Side-chain edits at a nanobody interface with CbiX

The site on cobalamin biosynthesis protein CbiX from Oceanospirillum posed a mixed chemical problem. A helix carrying both acidic and basic side chains lay beside a strand offering backbone hydrogen-bonding groups, with nonpolar residues among them. A nanobody had to cover this surface while compensating the polar groups it removed from water. All structures and binding effects described here were computed, and would require experiments to confirm.

Target sequence: MQQQKKVLVLLAHGSRDPRWQEPFHQLTQQITESQNNPVYLAFMELCSPSLEEVVAQVDSQQYQQLEIIPLFFSAGRHLRHDVPQQIEELARKYPQLSIHLQGPIGLHPKMTQTLTELIQDM

Starting nanobody: QVQLQESGGGLVQSGGSLRLSCAASRNDYRIRVAGWYRQAPGNQRELVASIRYSGDTDYVDSVKGRFTISRDIAENTVYLQMNSLNPEDTAVYYCKGYLLHDLTINAYWGKGTQVTVSS

Here is the predicted structure of the unmutated complex.
Amino acid sequence: MQQQKKVLVLLAHGSRDPRWQEPFHQLTQQITESQNNPVYLAFMELCSPSLEEVVAQVDSQQYQQLEIIPLFFSAGRHLRHDVPQQIEELARKYPQLSIHLQGPIGLHPKMTQTLTELIQDM
Amino acid sequence: QVQLQESGGGLVQSGGSLRLSCAASRNDYRIRVAGWYRQAPGNQRELVASIRYSGDTDYVDSVKGRFTISRDIAENTVYLQMNSLNPEDTAVYYCKGYLLHDLTINAYWGKGTQVTVSS
């Protein structure tokens, strides 16, 4: 089967402060409404759910592909070390899933263009 | 663009040995996690052995003690040493790898290599 059903996971740093978390929950809801793929929000640390907790909820009989989209502006220690280690553990635990890590969304050309335009209007 | 390529398959007598290799076609795509899978005719593809970047390994019970998965980080290559082969090991063997390139990680499959074990 060439087409595989996929799940999207938005990955953010995390915070114990619910006010920090709330914009990410609202963004996740908005993105969910714009497409047919299931969309989850996961945090690297300091609040639930973790990436592992989100992946445990995925119905592996229905979904075979998991796309991780880091909501970061740049690649730091998390993306260069921590996330790859977590993906290695998840790949071992869920061998039926194909897990894909995207580059940080802040480095996407469309993001750069959007920020440029916003700052011009300031 | 980047591909995983298996080699080392062939025809072998029962009790014999084979060594499979799996290499990435580009060195800037670094193997982080790899596994060997096999598929006999009419069956689903099933995991046989896996190895993490740390070197930690896992095996399915039917191959424990007979198969050894290993890697050479410098050569960006994963191996499967298969000893004490029996006809039930006959299958196409596939390599699956998670490759890191430019902050992304994606899963890739090789095209497979045939292993045939005769009586």

Residues were numbered sequentially along each chain, without an antibody numbering scheme. Each candidate was made from, and compared with, the best design so far, called the incumbent.

1. Incorporating glutamate in place of Arg52 in CDR2 was predicted to reduce affinity. The arginine had formed a salt bridge with target Glu89, despite lying against the like-charged target Arg92. The candidate could not be placed reliably, but repulsion between the new acid and target Glu88 and Glu89 was a plausible cause.

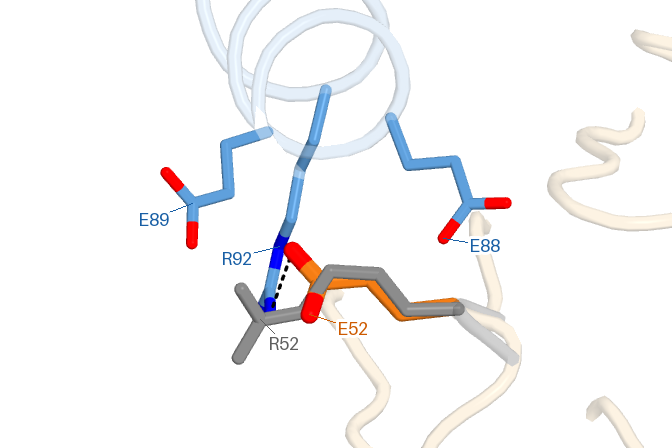
Glutamate in place of Arg52 near target Glu88, Glu89 and Arg92, with the old side chain gray, the new one orange and target residues blue. The close-ups each come from a single predicted structure, whose polar contacts are dashed; the description keeps to bonds found in a majority of the models.

2. The model suggested that valine in place of Leu103 and threonine in place of Ile105, both in CDR3, left affinity about where it was. Valine kept the contacts with target Ala75, Arg80 and Pro104. Threonine retained the backbone hydrogen bond to target Leu101 and contact with Ile87, but lost packing against Pro84 and Leu101. Gains elsewhere, including a salt bridge from binder Asp102 to target Arg80, may have compensated. Neither edit was kept.

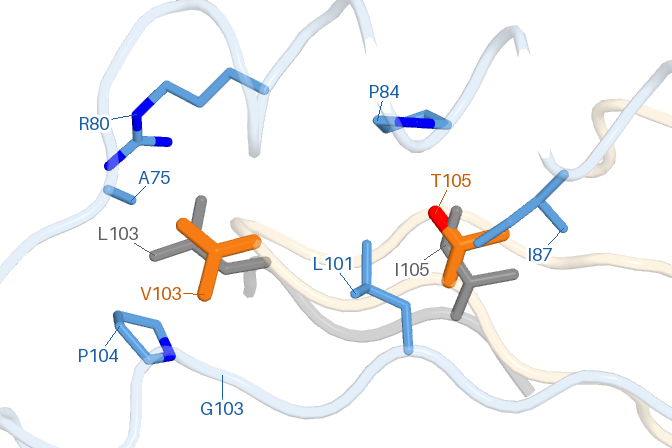
Valine in place of Leu103 and threonine in place of Ile105, with target Ala75, Arg80, Pro84, Ile87, Leu101 and Pro104.

3. With leucine in place of Tyr98 in CDR3, predicted binding weakened. The tyrosine had rested against target Ala91 and Ile99 and hydrogen-bonded to the backbone of Leu97 and Ile99. A leucine side chain cannot make such bonds, which probably mattered, although no dependable structure emerged.

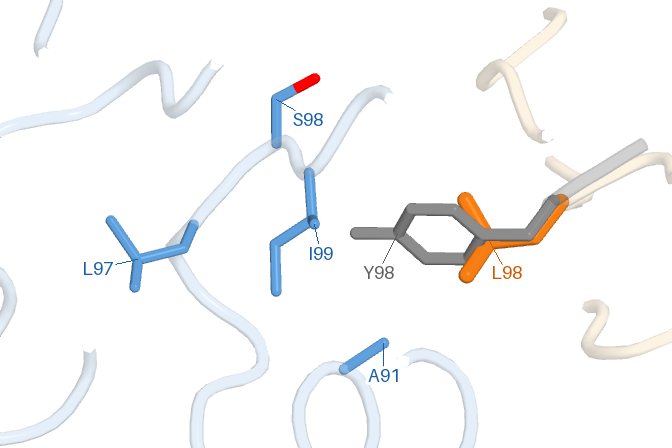
Leucine in place of Tyr98, with target Ala91, Leu97, Ser98 and Ile99.

4. The candidate with leucine in place of Arg52 and aspartate in place of Tyr98 seemingly had lower computed affinity than the incumbent. It gave up both the salt bridge to target Glu89 and the ring that reached the target strand. Its binding geometry was uncertain, and the two effects could not be separated.

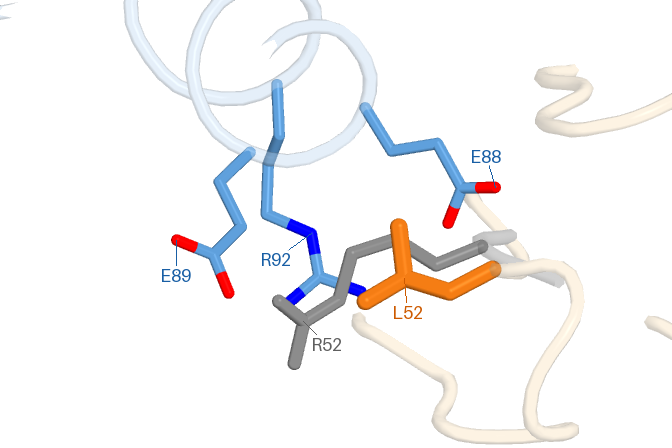
Leucine in place of Arg52, with target Glu88, Glu89 and Arg92.

5. Leucine in place of Thr104 in CDR3 was likely neutral for predicted binding. Either side chain lay against target Gln102, so the added nonpolar bulk found no new partner. Binder Leu103 and Ile105 lost contact with target Pro104 and Pro84, respectively, and the starting design remained the incumbent.

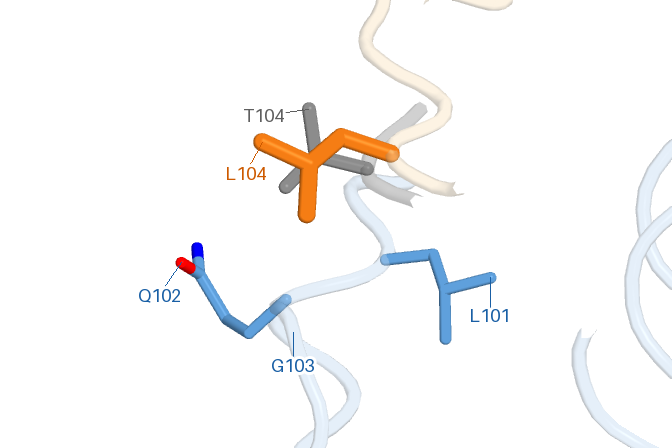
Leucine in place of Thr104, with target Leu101, Gln102 and Gly103.

6. Incorporating phenylalanine in place of Asp58 in CDR2 was predicted to boost affinity. Both residues only grazed target Arg92, so local contacts did not explain the gain. Elsewhere, binder Tyr37 met target Pro95 and binder Tyr98 met target Ile87, while binder Arg32 lost its packing against target Glu88, suggesting a small shift of the interface. The edit was carried forward.

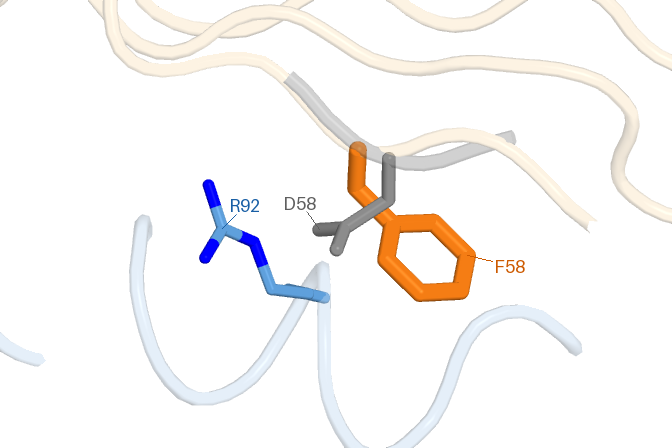
Phenylalanine in place of Asp58, with target Arg92.

7. The model suggested that proline in place of Ile105 left affinity lower than before. The isoleucine had touched target Pro84 and Leu101 and paired with the latter through a backbone hydrogen bond. Proline lacks an amide hydrogen and restricts the backbone, so it may have disrupted that pairing, though the candidate's placement was unresolved.

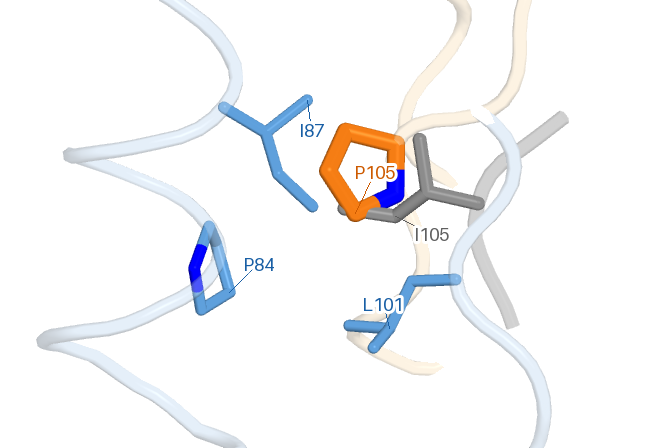
Proline in place of Ile105, with target Pro84, Ile87 and Leu101.

8. With proline in place of Arg52 and aspartate in place of Leu103, predicted binding improved. Proline gave up the salt bridge to target Glu89 but removed a positive charge beside target Arg92, which it scarcely reached. Aspartate exchanged contacts with target Ala75 and Pro104 for one with the oppositely charged Arg80, and binder Arg32 regained its packing against target Glu88. Better charge matching was a possible explanation, but neither edit was tested alone. Both entered the incumbent.

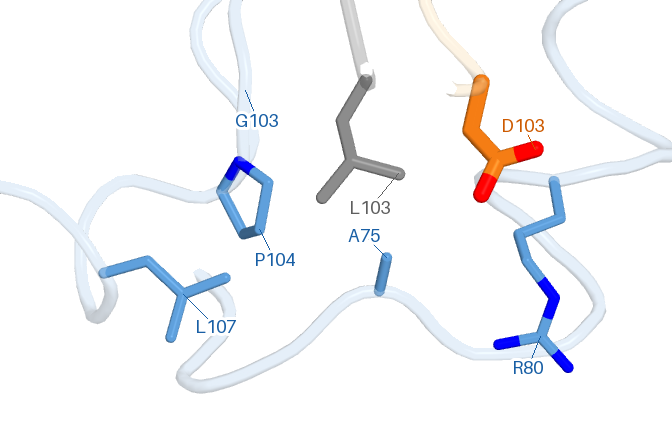
Aspartate in place of Leu103, with target Ala75, Arg80 and Pro104.

9. The candidate with threonine in place of Ile105 appeared to have far lower computed affinity than the incumbent. Isoleucine had fitted against target Ile87, Glu88 and Leu101, and the smaller, more polar replacement yielded no trustworthy complex. The same edit had been tolerated alongside valine in candidate 2, so its cost apparently depended on the other binder residues.

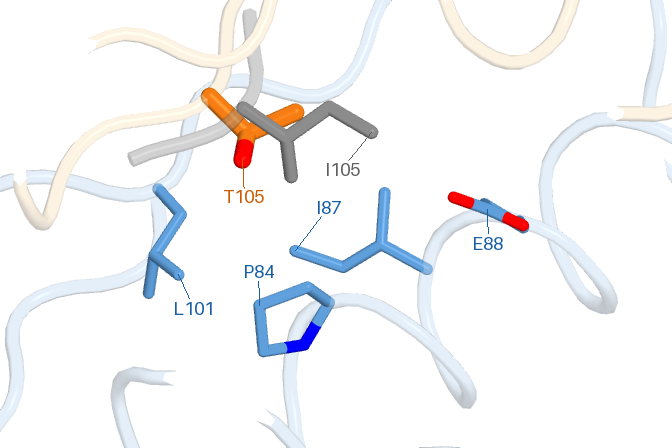
Threonine in place of Ile105, with target Pro84, Ile87, Glu88 and Leu101.

10. Tyrosine in place of Val33 in CDR1 was predicted to be highly beneficial for binding. Valine had reached only target Glu88, whereas tyrosine lay across Glu88, Ala91 and Arg92 and hydrogen-bonded to the Arg92 backbone. A long ring with a polar tip probably suited this helix face. Binder Arg45 and Tyr53 gained backbone hydrogen bonds to target Gln96 and Glu88, respectively, and binder Phe58 closed against target Arg92. Although binder Ile105 and Asn106 lost packing against target Ile87 and His100, this candidate became the incumbent.

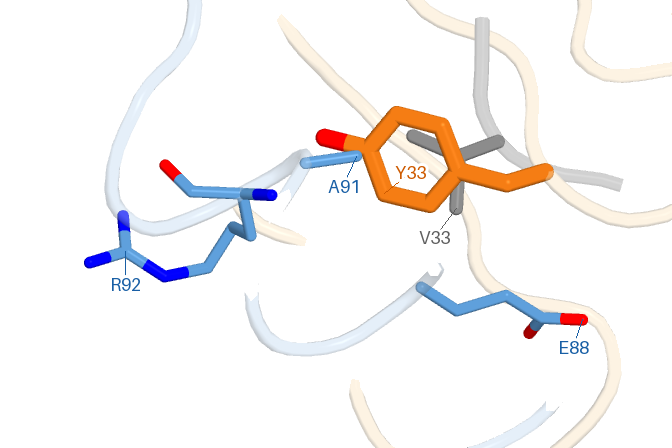
Tyrosine in place of Val33, with target Glu88, Ala91 and Arg92.

11. Incorporating lysine in place of Tyr53 in CDR2 did not appreciably alter predicted affinity. The hydrogen bond to target Glu88 came from the binder backbone and survived the exchange, while the added charge formed no salt bridge. Tyrosine was retained.

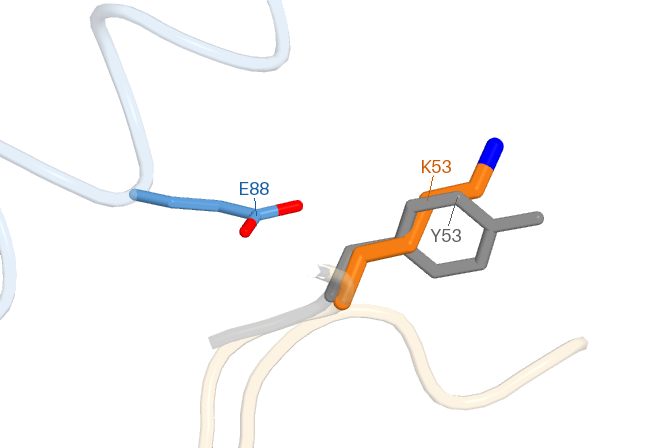
Lysine in place of Tyr53, with target Glu88.

12. The model suggested that tyrosine in place of Asn106 in CDR3 left affinity essentially unchanged. A hydrogen bond to target His100 gave way to packing against that residue and a hydrogen bond to target Gln102. The trade appeared even, and the incumbent stood.

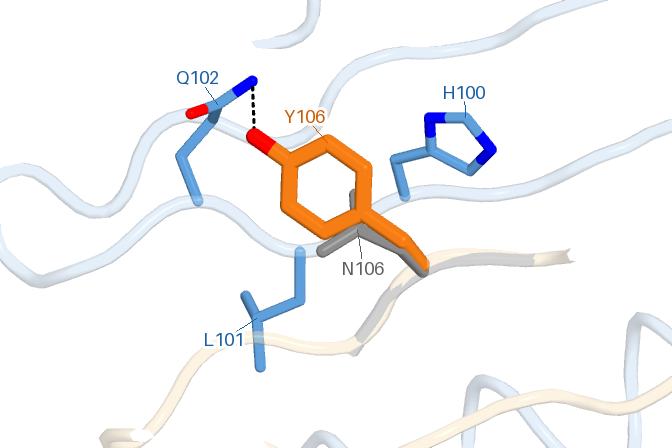
Tyrosine in place of Asn106, with target His100, Leu101 and Gln102.

13. With phenylalanine in place of Tyr98, predicted binding weakened sharply. The edit preserved the ring that had contacted target Ile87, Ala91 and Ile99, removing only the hydroxyl. No reliable complex was obtained, but the result pointed to the hydrogen bonds with the target Leu97 and Ile99 backbone as important, consistent with candidates 3 and 4.

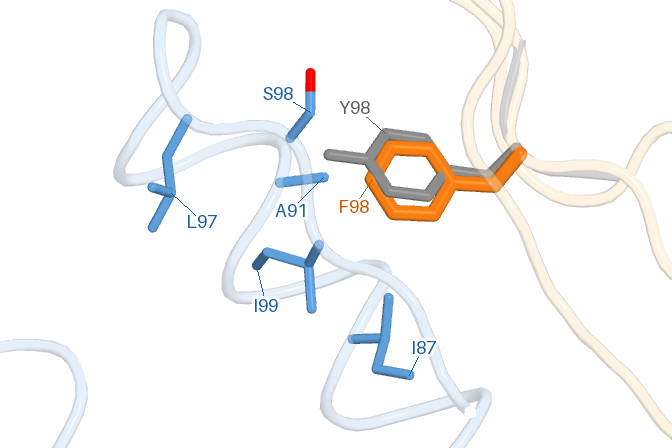
Phenylalanine in place of Tyr98, overlaid on the incumbent's pose, with target Ile87, Ala91, Leu97 and Ile99.

14. The candidate with histidine in place of Pro52 seemingly had lower modelled affinity than the incumbent. Proline had merely brushed target Glu88, whereas histidine lay against both Glu88 and Glu89. These added contacts did not explain the loss, though the ring may have shielded the acids from water without hydrogen-bonding to them.

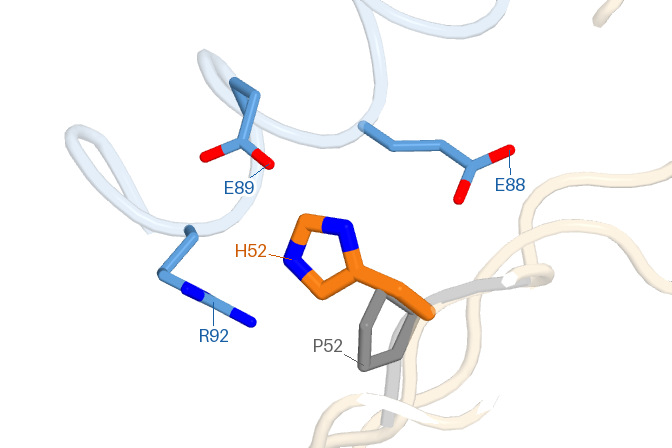
Histidine in place of Pro52, with target Glu88, Glu89 and Arg92.

15. Arginine in place of Tyr53 was likely neutral for predicted binding and was not adopted. As with lysine, the backbone hydrogen bond to target Glu88 persisted without a new salt bridge, suggesting that this side chain contributed little.

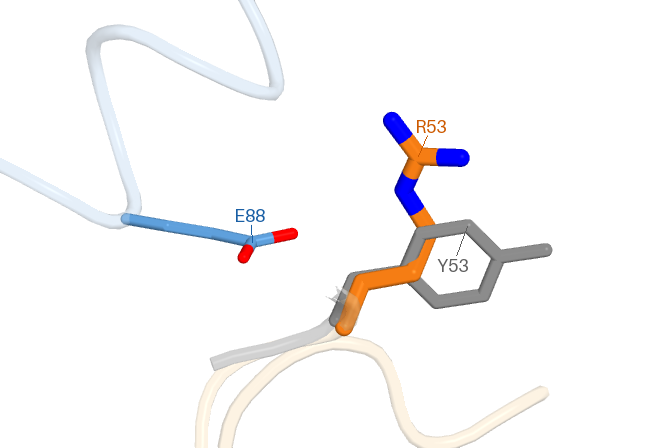
Arginine in place of Tyr53, with target Glu88.

The best design overall was candidate 10, which was predicted to bind far better than the starting nanobody. It carried tyrosine in place of Val33, proline in place of Arg52, phenylalanine in place of Asp58 and aspartate in place of Leu103.

Final sequence: QVQLQESGGGLVQSGGSLRLSCAASRNDYRIRYAGWYRQAPGNQRELVASIPYSGDTFYVDSVKGRFTISRDIAENTVYLQMNSLNPEDTAVYYCKGYLLHDDTINAYWGKGTQVTVSS

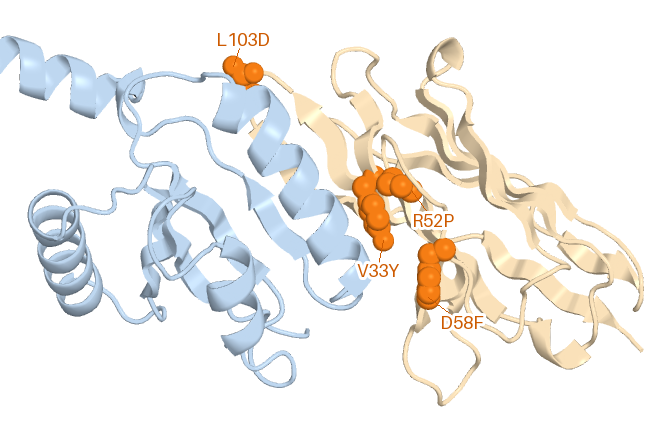
The final complex, with the target pale blue, the binder pale orange and side chains that differ from the start as orange spheres.

Taken together, the predictions favored a binder that gripped the target strand with CDR3 and covered the helix with aromatic side chains. At the strand, they favored tyrosine at binder position 98, with its hydroxyl available to the target backbone, and nonpolar isoleucine at 105, paired with target Leu101. At the helix, they favored tyrosine at 33 and phenylalanine at 58, both against target Arg92. Salt bridges joined binder Arg32 to target Glu88 and binder Asp103 to target Arg80 in the final model, although Asp103 was tested only together with Pro52. Binder positions 53, 104 and 106 tolerated the replacements tried without benefit. The predictions argued against losing the tyrosine hydroxyl at 98, placing glutamate or histidine at 52, and introducing proline at 105, where threonine was also a risk that depended on the rest of the binder.